# Fitting a nanobody to a bacterial DUF503 protein

A surface that mixes oily and charged side chains makes two demands of a binder: cover the hydrocarbon, and compensate any polar group that loses its water in the process. That is the problem on this bacterial DUF503 domain-containing protein, where the site spans a helix and a neighboring stretch of strand.

Target sequence: MIIGLLTLDIFIPEAGSLKSKRFVIRSLKDRLAKFNVSVAEDANNLWQRTTISIVCVTNDTSHLYSTFEKIKNLVLSEASIEVLKMDIELL

Starting nanobody: QVQLVESGGGLVQAGGSLRLSCAASGFTGRIQTMWWYRQAPGKEREWVAAIVARNGNAWYADSVKGRFTISRDNAKNTVYLQMNSLKPEDTAVYYCNVDGNLRGGPVRQYWGQGTQVTVSA

All structures and effects here are computed, so each verdict reflects a prediction about the interface rather than a measurement. Numbering runs sequentially along each chain, not by an antibody scheme. Every mutation is in the nanobody, and each candidate is built on and compared with the reference, the best design so far.

## N57L

The first candidate replaces N57 in CDR2. Its original contacts are unknown, because the starting design has no reliable placement on the target.

Relative to the start, N57L is predicted to strongly favor complex formation, and it becomes the reference. L57 lies against target I88, E89 and L90. Leucine probably suits this patch because it covers hydrocarbon without burying an amide.

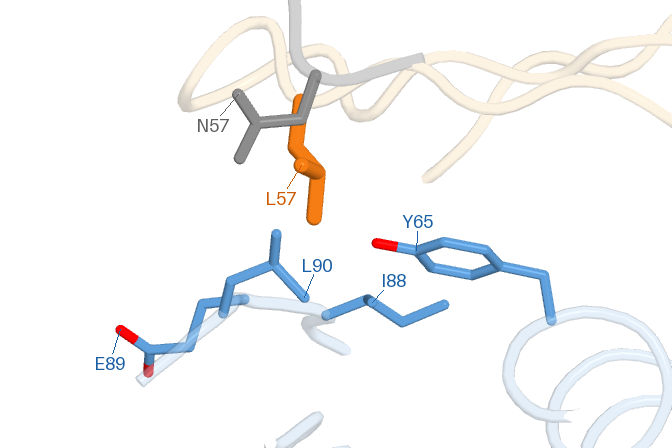
N57L near target Y65, I88, E89 and L90, with the old side chain gray, the new one orange and target residues blue. These views use one predicted model apiece and draw its polar contacts as dashes; only those that persist from model to model count as bonds in the text.

## Q32W

In CDR1, Q32 donates a hydrogen bond to the backbone of target M86.

With Q32W, the modelled complex seems more tightly bound, and the mutation is kept. W32 rests on target K85 and M86. A broad ring against the lysine's methylenes and the methionine is apparently worth more than the hydrogen bond it replaces.

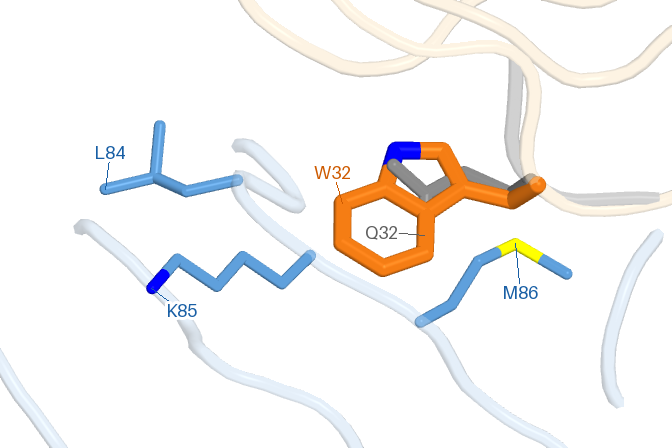
Q32W beside target L84, K85 and M86.

## L57R

Here arginine replaces the leucine that covers target I88, E89 and L90.

When L57R enters the reference, predicted binding declines sharply, so leucine stays. The complex no longer has a dependable pose. Although target E89 might offer a salt bridge, both asparagine and arginine fare poorly here, suggesting that the position needs a nonpolar side chain.

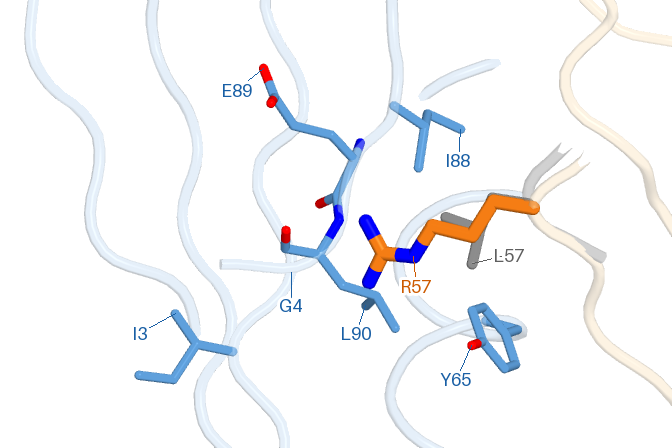
L57R laid onto the earlier design's pose, with target I3, G4, Y65, I88, E89 and L90.

## W59F

W59, also in CDR2, spans target Y65 and I88.

W59F seems to leave predicted complex formation essentially unaffected, and the reference is unchanged. F59 still meets target Y65, but both it and binder L57 lose target I88. New contacts may compensate: binder R54 packs against target D87 and pairs with E89, while binder Q109 hydrogen-bonds to target K72.

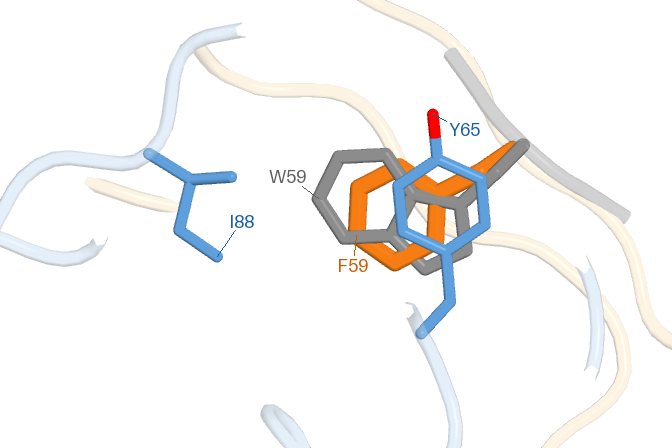
W59F with target Y65 and I88.

## W59Y

This candidate puts tyrosine in place of the tryptophan that bridges target Y65 and I88.

With W59Y, the modelled complex seems much more loosely bound, and tryptophan remains. Y59 keeps only target Y65, and binder L57 loses both target I88 and E89. Since phenylalanine is tolerated, ring size alone is an unlikely explanation. The hydroxyl may be awkward in these nonpolar surroundings.

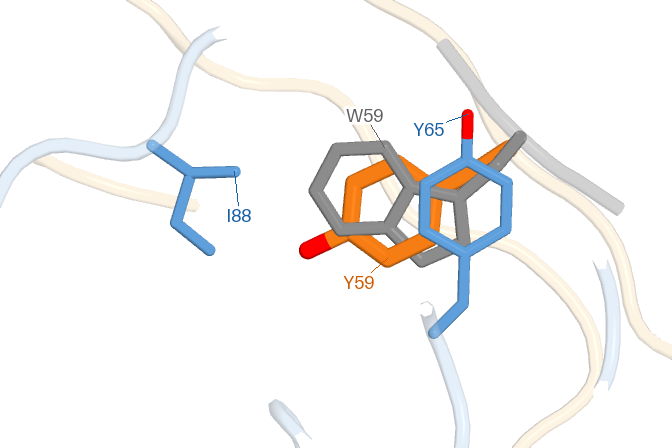
W59Y with target Y65 and I88.

## R54T+N97F

R54 in CDR2 forms a salt bridge with target D87, and N97 in CDR3 hydrogen-bonds to target K72.

Introducing R54T+N97F makes predicted binding fall steeply, and neither mutation is retained. No trustworthy pose emerges. Two polar interactions are removed at once, so this candidate cannot tell us which matters.

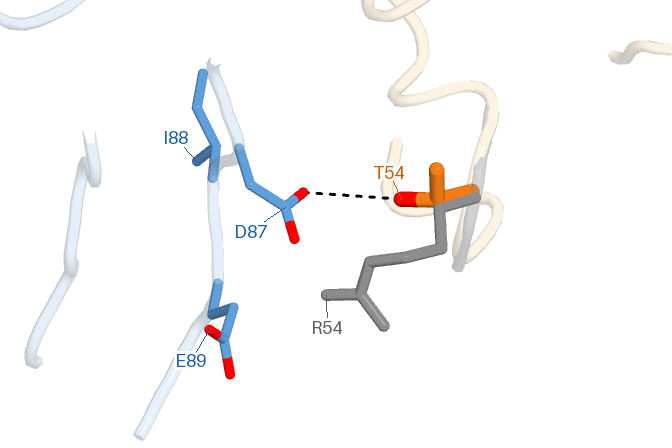
R54T, one of the paired mutations, near target D87, I88 and E89.

## N97F

Now N97, the hydrogen-bond partner of target K72, changes alone.

Relative to the reference, N97F is predicted to strongly disfavor complex formation and is dropped. F97 only grazes target K72, and binder Y37 loses its packing on target E69. New hydrogen bonds from binder K65 to target T61 and S62 do not make up the difference. The target lysine probably needs an acceptor here. This mutation could account for the preceding result, leaving the effect of R54T unknown.

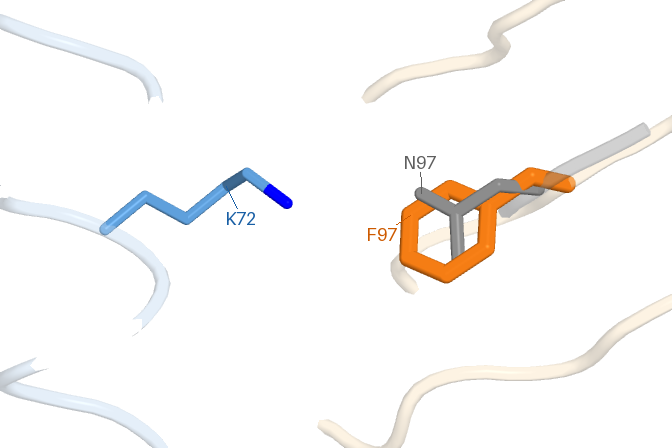
N97F next to target K72.

## P106Y

P106 in CDR3 sits against target E82.

With P106Y, the modelled complex seems about as tightly bound, so proline stays. Y106 reaches target F11 and L84 as well as E82, and binder R108 gains a salt bridge to target E82. The contacts do not explain why this larger footprint brings no clear benefit.

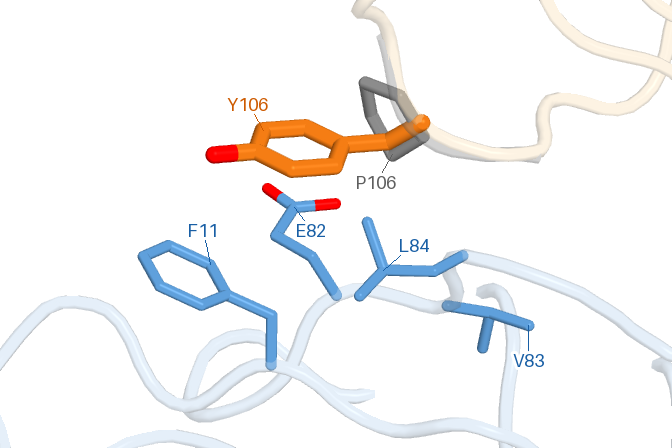
P106Y among target F11, E82, V83 and L84.

## D99G

D99 in CDR3 packs against target K72 and M86 and forms a salt bridge with that lysine.

When D99G is introduced, predicted binding declines greatly, and the candidate is set aside. G99 makes no persistent target contact, and binder N97 loses its hydrogen bond to target K72. Lost packing, lost charge and a more flexible loop could all contribute.

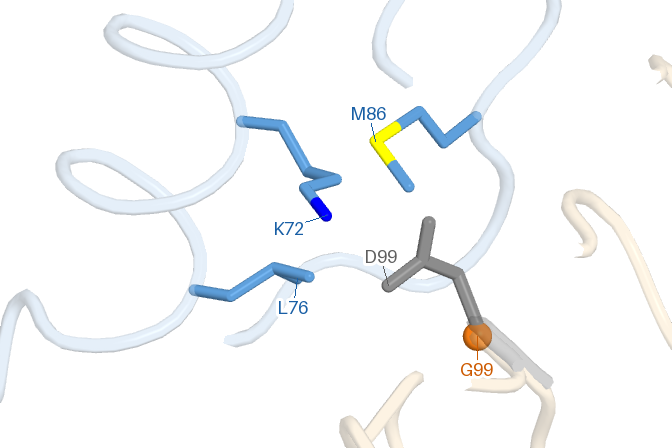
D99G near target K72, L76 and M86.

## A53V+D99N

A53 in CDR2 has no lasting contact with the target, whereas D99 touches target M86 and pairs with K72.

Together, A53V+D99N are predicted to favor complex formation, and both enter the reference. V53 also stays clear of the target. N99 gives up the salt bridge and packs on target L76 and M86, while binder Y37 and Q109 gain hydrogen bonds to target K72, and binder R54 packs on target D87.

Neither mutation is tested alone, so the credit cannot be divided. Still, comparison with glycine suggests that having a side chain at binder position 99 matters more than its charge, perhaps because neutral partners can satisfy the lysine.

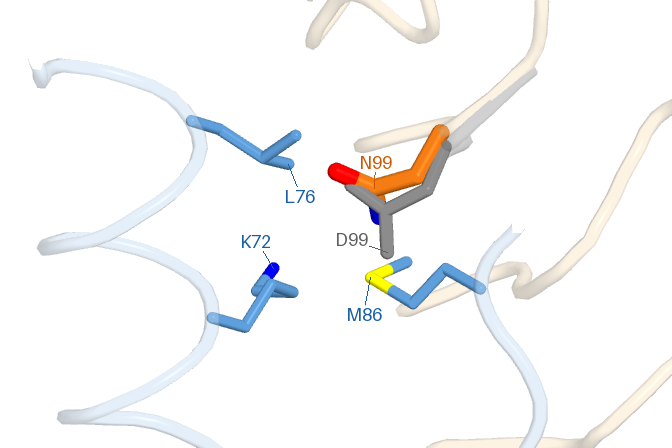
D99N, one of the paired mutations, with target K72, L76 and M86.

## V107F

V107 in CDR3 nestles against target L76, V83 and L84, with a main-chain hydrogen bond to the main chain of V83.

With V107F, the modelled complex seems far more loosely bound, and valine is retained. F107 preserves the backbone bond and touches target L76, V83 and M86. However, binder N99 loses target M86, and binder Q109 loses its bond to target K72. The ring may be crowding its neighbors.

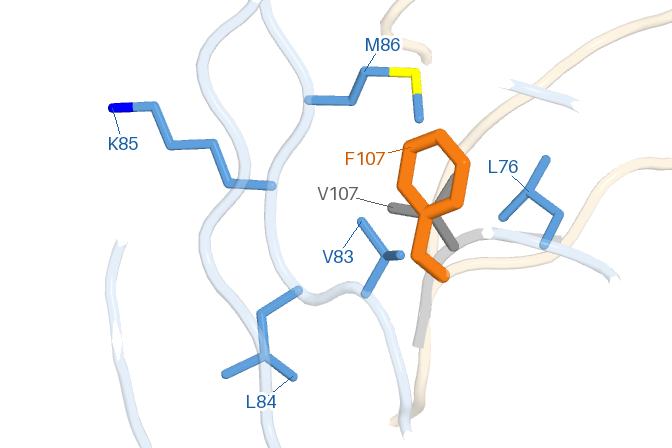
V107F with target L76, V83, L84, K85 and M86.

## W32F

Phenylalanine replaces the tryptophan lying across target K85 and M86.

Predicted binding holds steady with W32F, and the reference keeps tryptophan. F32 covers the same two residues, although binder N99 loses target M86 and binder R30 comes near the like charge of target K85. An aromatic face of either size appears sufficient.

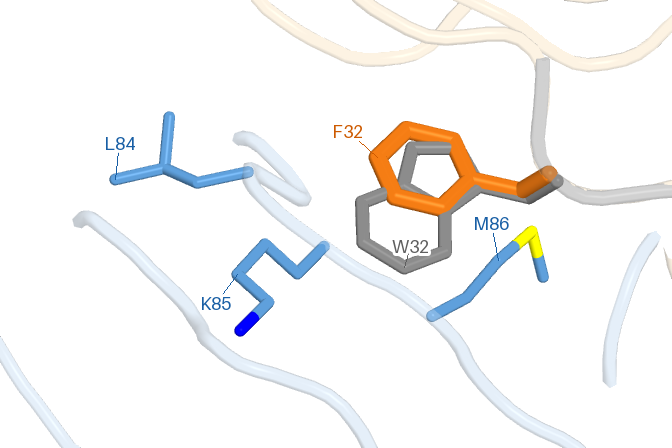
W32F beside target L84, K85 and M86.

## V52T

V52 in CDR2 packs against target I88.

V52T is predicted to leave complex formation largely unaffected and is not adopted. T52 scarcely reaches target I88, but binder W47 gains a hydrogen bond to target S66, and binder L57 meets target Y65. These adjustments may offset the loss of a minor nonpolar contact.

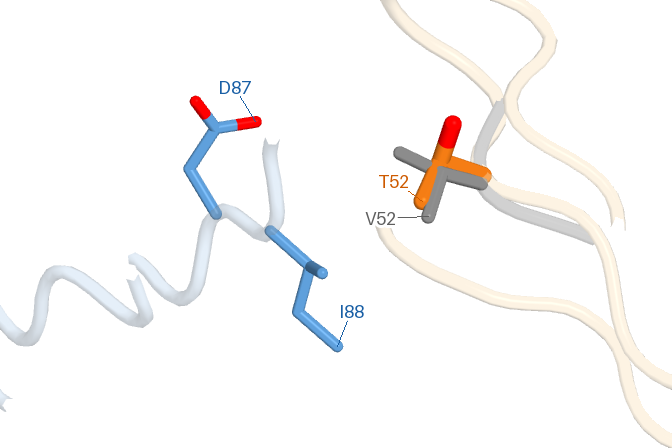
V52T near target D87 and I88.

## V107Y

Tyrosine now replaces the valine seated on target L76, V83 and L84.

With V107Y, the modelled complex seems much less tightly bound, so the reference stands. Y107 keeps those contacts and the backbone bond, and adds target M86. As with phenylalanine, binder N99 loses target M86 and binder Q109 loses its bond to target K72, pointing to ring bulk rather than the hydroxyl.

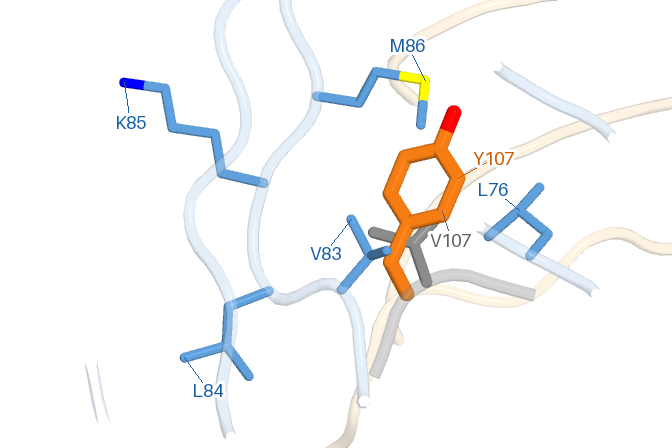
V107Y with target L76, V83, L84, K85 and M86.

## R54W+V107W

In this reference, R54 packs on target D87 and forms salt bridges with D87 and E89. V107 contacts target L76, V83 and L84.

When R54W+V107W are introduced, predicted binding drops sharply, and both are discarded. The pose becomes too uncertain to read. The other aromatics at binder position 107 make crowding plausible, but the lost arginine may also contribute.

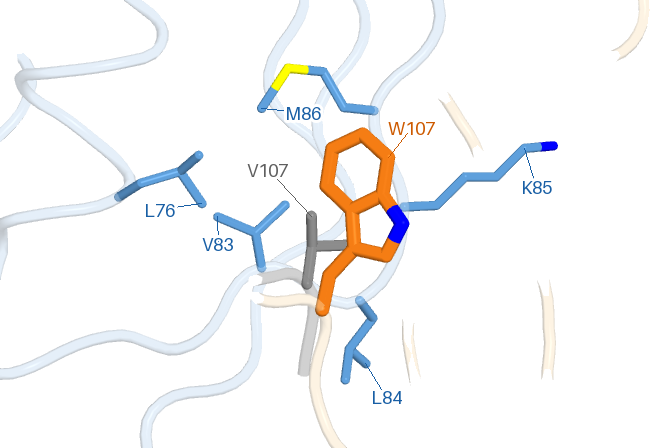
V107W, one of the paired mutations, with target L76, V83, L84, K85 and M86.

## V107I

Isoleucine adds one carbon to the valine that meets target L76, V83 and L84.

V107I seems to leave predicted complex formation about the same, and valine stays. I107 keeps the packing and backbone bond while extending to target K85 and M86. Binder N99 again loses target M86, so that loss alone cannot explain the aromatic results. A compact, beta-branched side chain probably fits without disturbing the bond from binder Q109 to target K72.

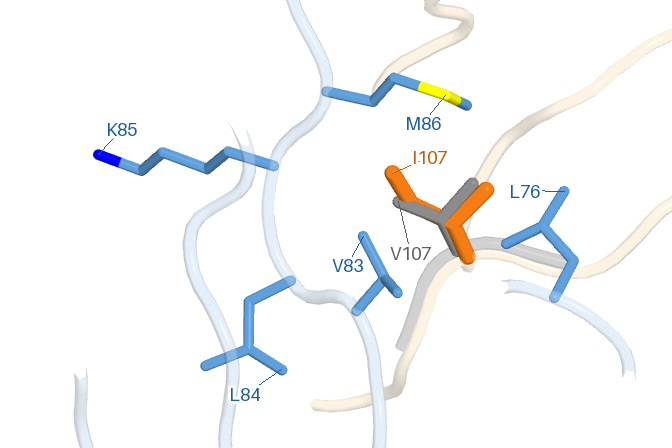
V107I with target L76, V83, L84, K85 and M86.

## What the target asks of a binder

The best design carries Q32W+A53V+N57L+D99N. It has a confidently modelled interface and is predicted to bind far better than the start.

Final nanobody: QVQLVESGGGLVQAGGSLRLSCAASGFTGRIWTMWWYRQAPGKEREWVAAIVVRNGLAWYADSVKGRFTISRDNAKNTVYLQMNSLKPEDTAVYYCNVNGNLRGGPVRQYWGQGTQVTVSA

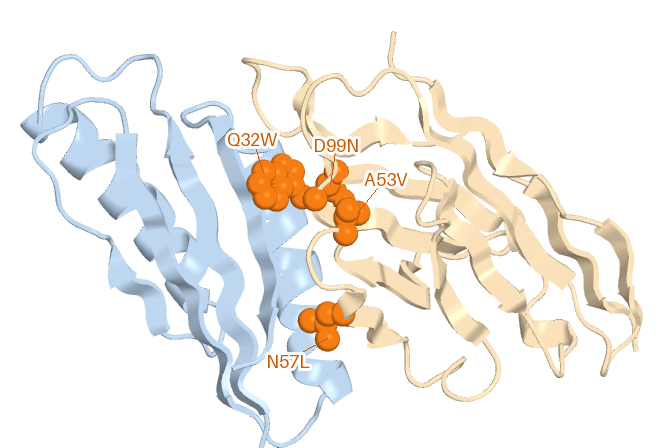
The final complex, with the target pale blue, the binder pale orange and side chains that differ from the start as orange spheres.

Along the target's strand, the predictions favor nonpolar cover: leucine at binder position 57 by target E89 and L90, tryptophan or phenylalanine at binder 32 over target K85 and M86, and either of those rings at binder 59 against target Y65. Binder 107 prefers valine or isoleucine where its backbone pairs with target V83.

On the helix, they favor polar partners for target K72, supplied by binder Y37, N97 and Q109, with binder N99 packing nearby. Binder W35 and W47 also cover this helix, and binder R54 pairs with target D87 and E89, though none of these three is tested alone.

The choices to avoid, by the same predictions, are asparagine or arginine at binder position 57, tyrosine at 59, phenylalanine at 97, glycine at 99 and aromatic rings at 107. Extra contacts alone are a poor guide, especially when a mutation disturbs the hydrogen bonds around target K72.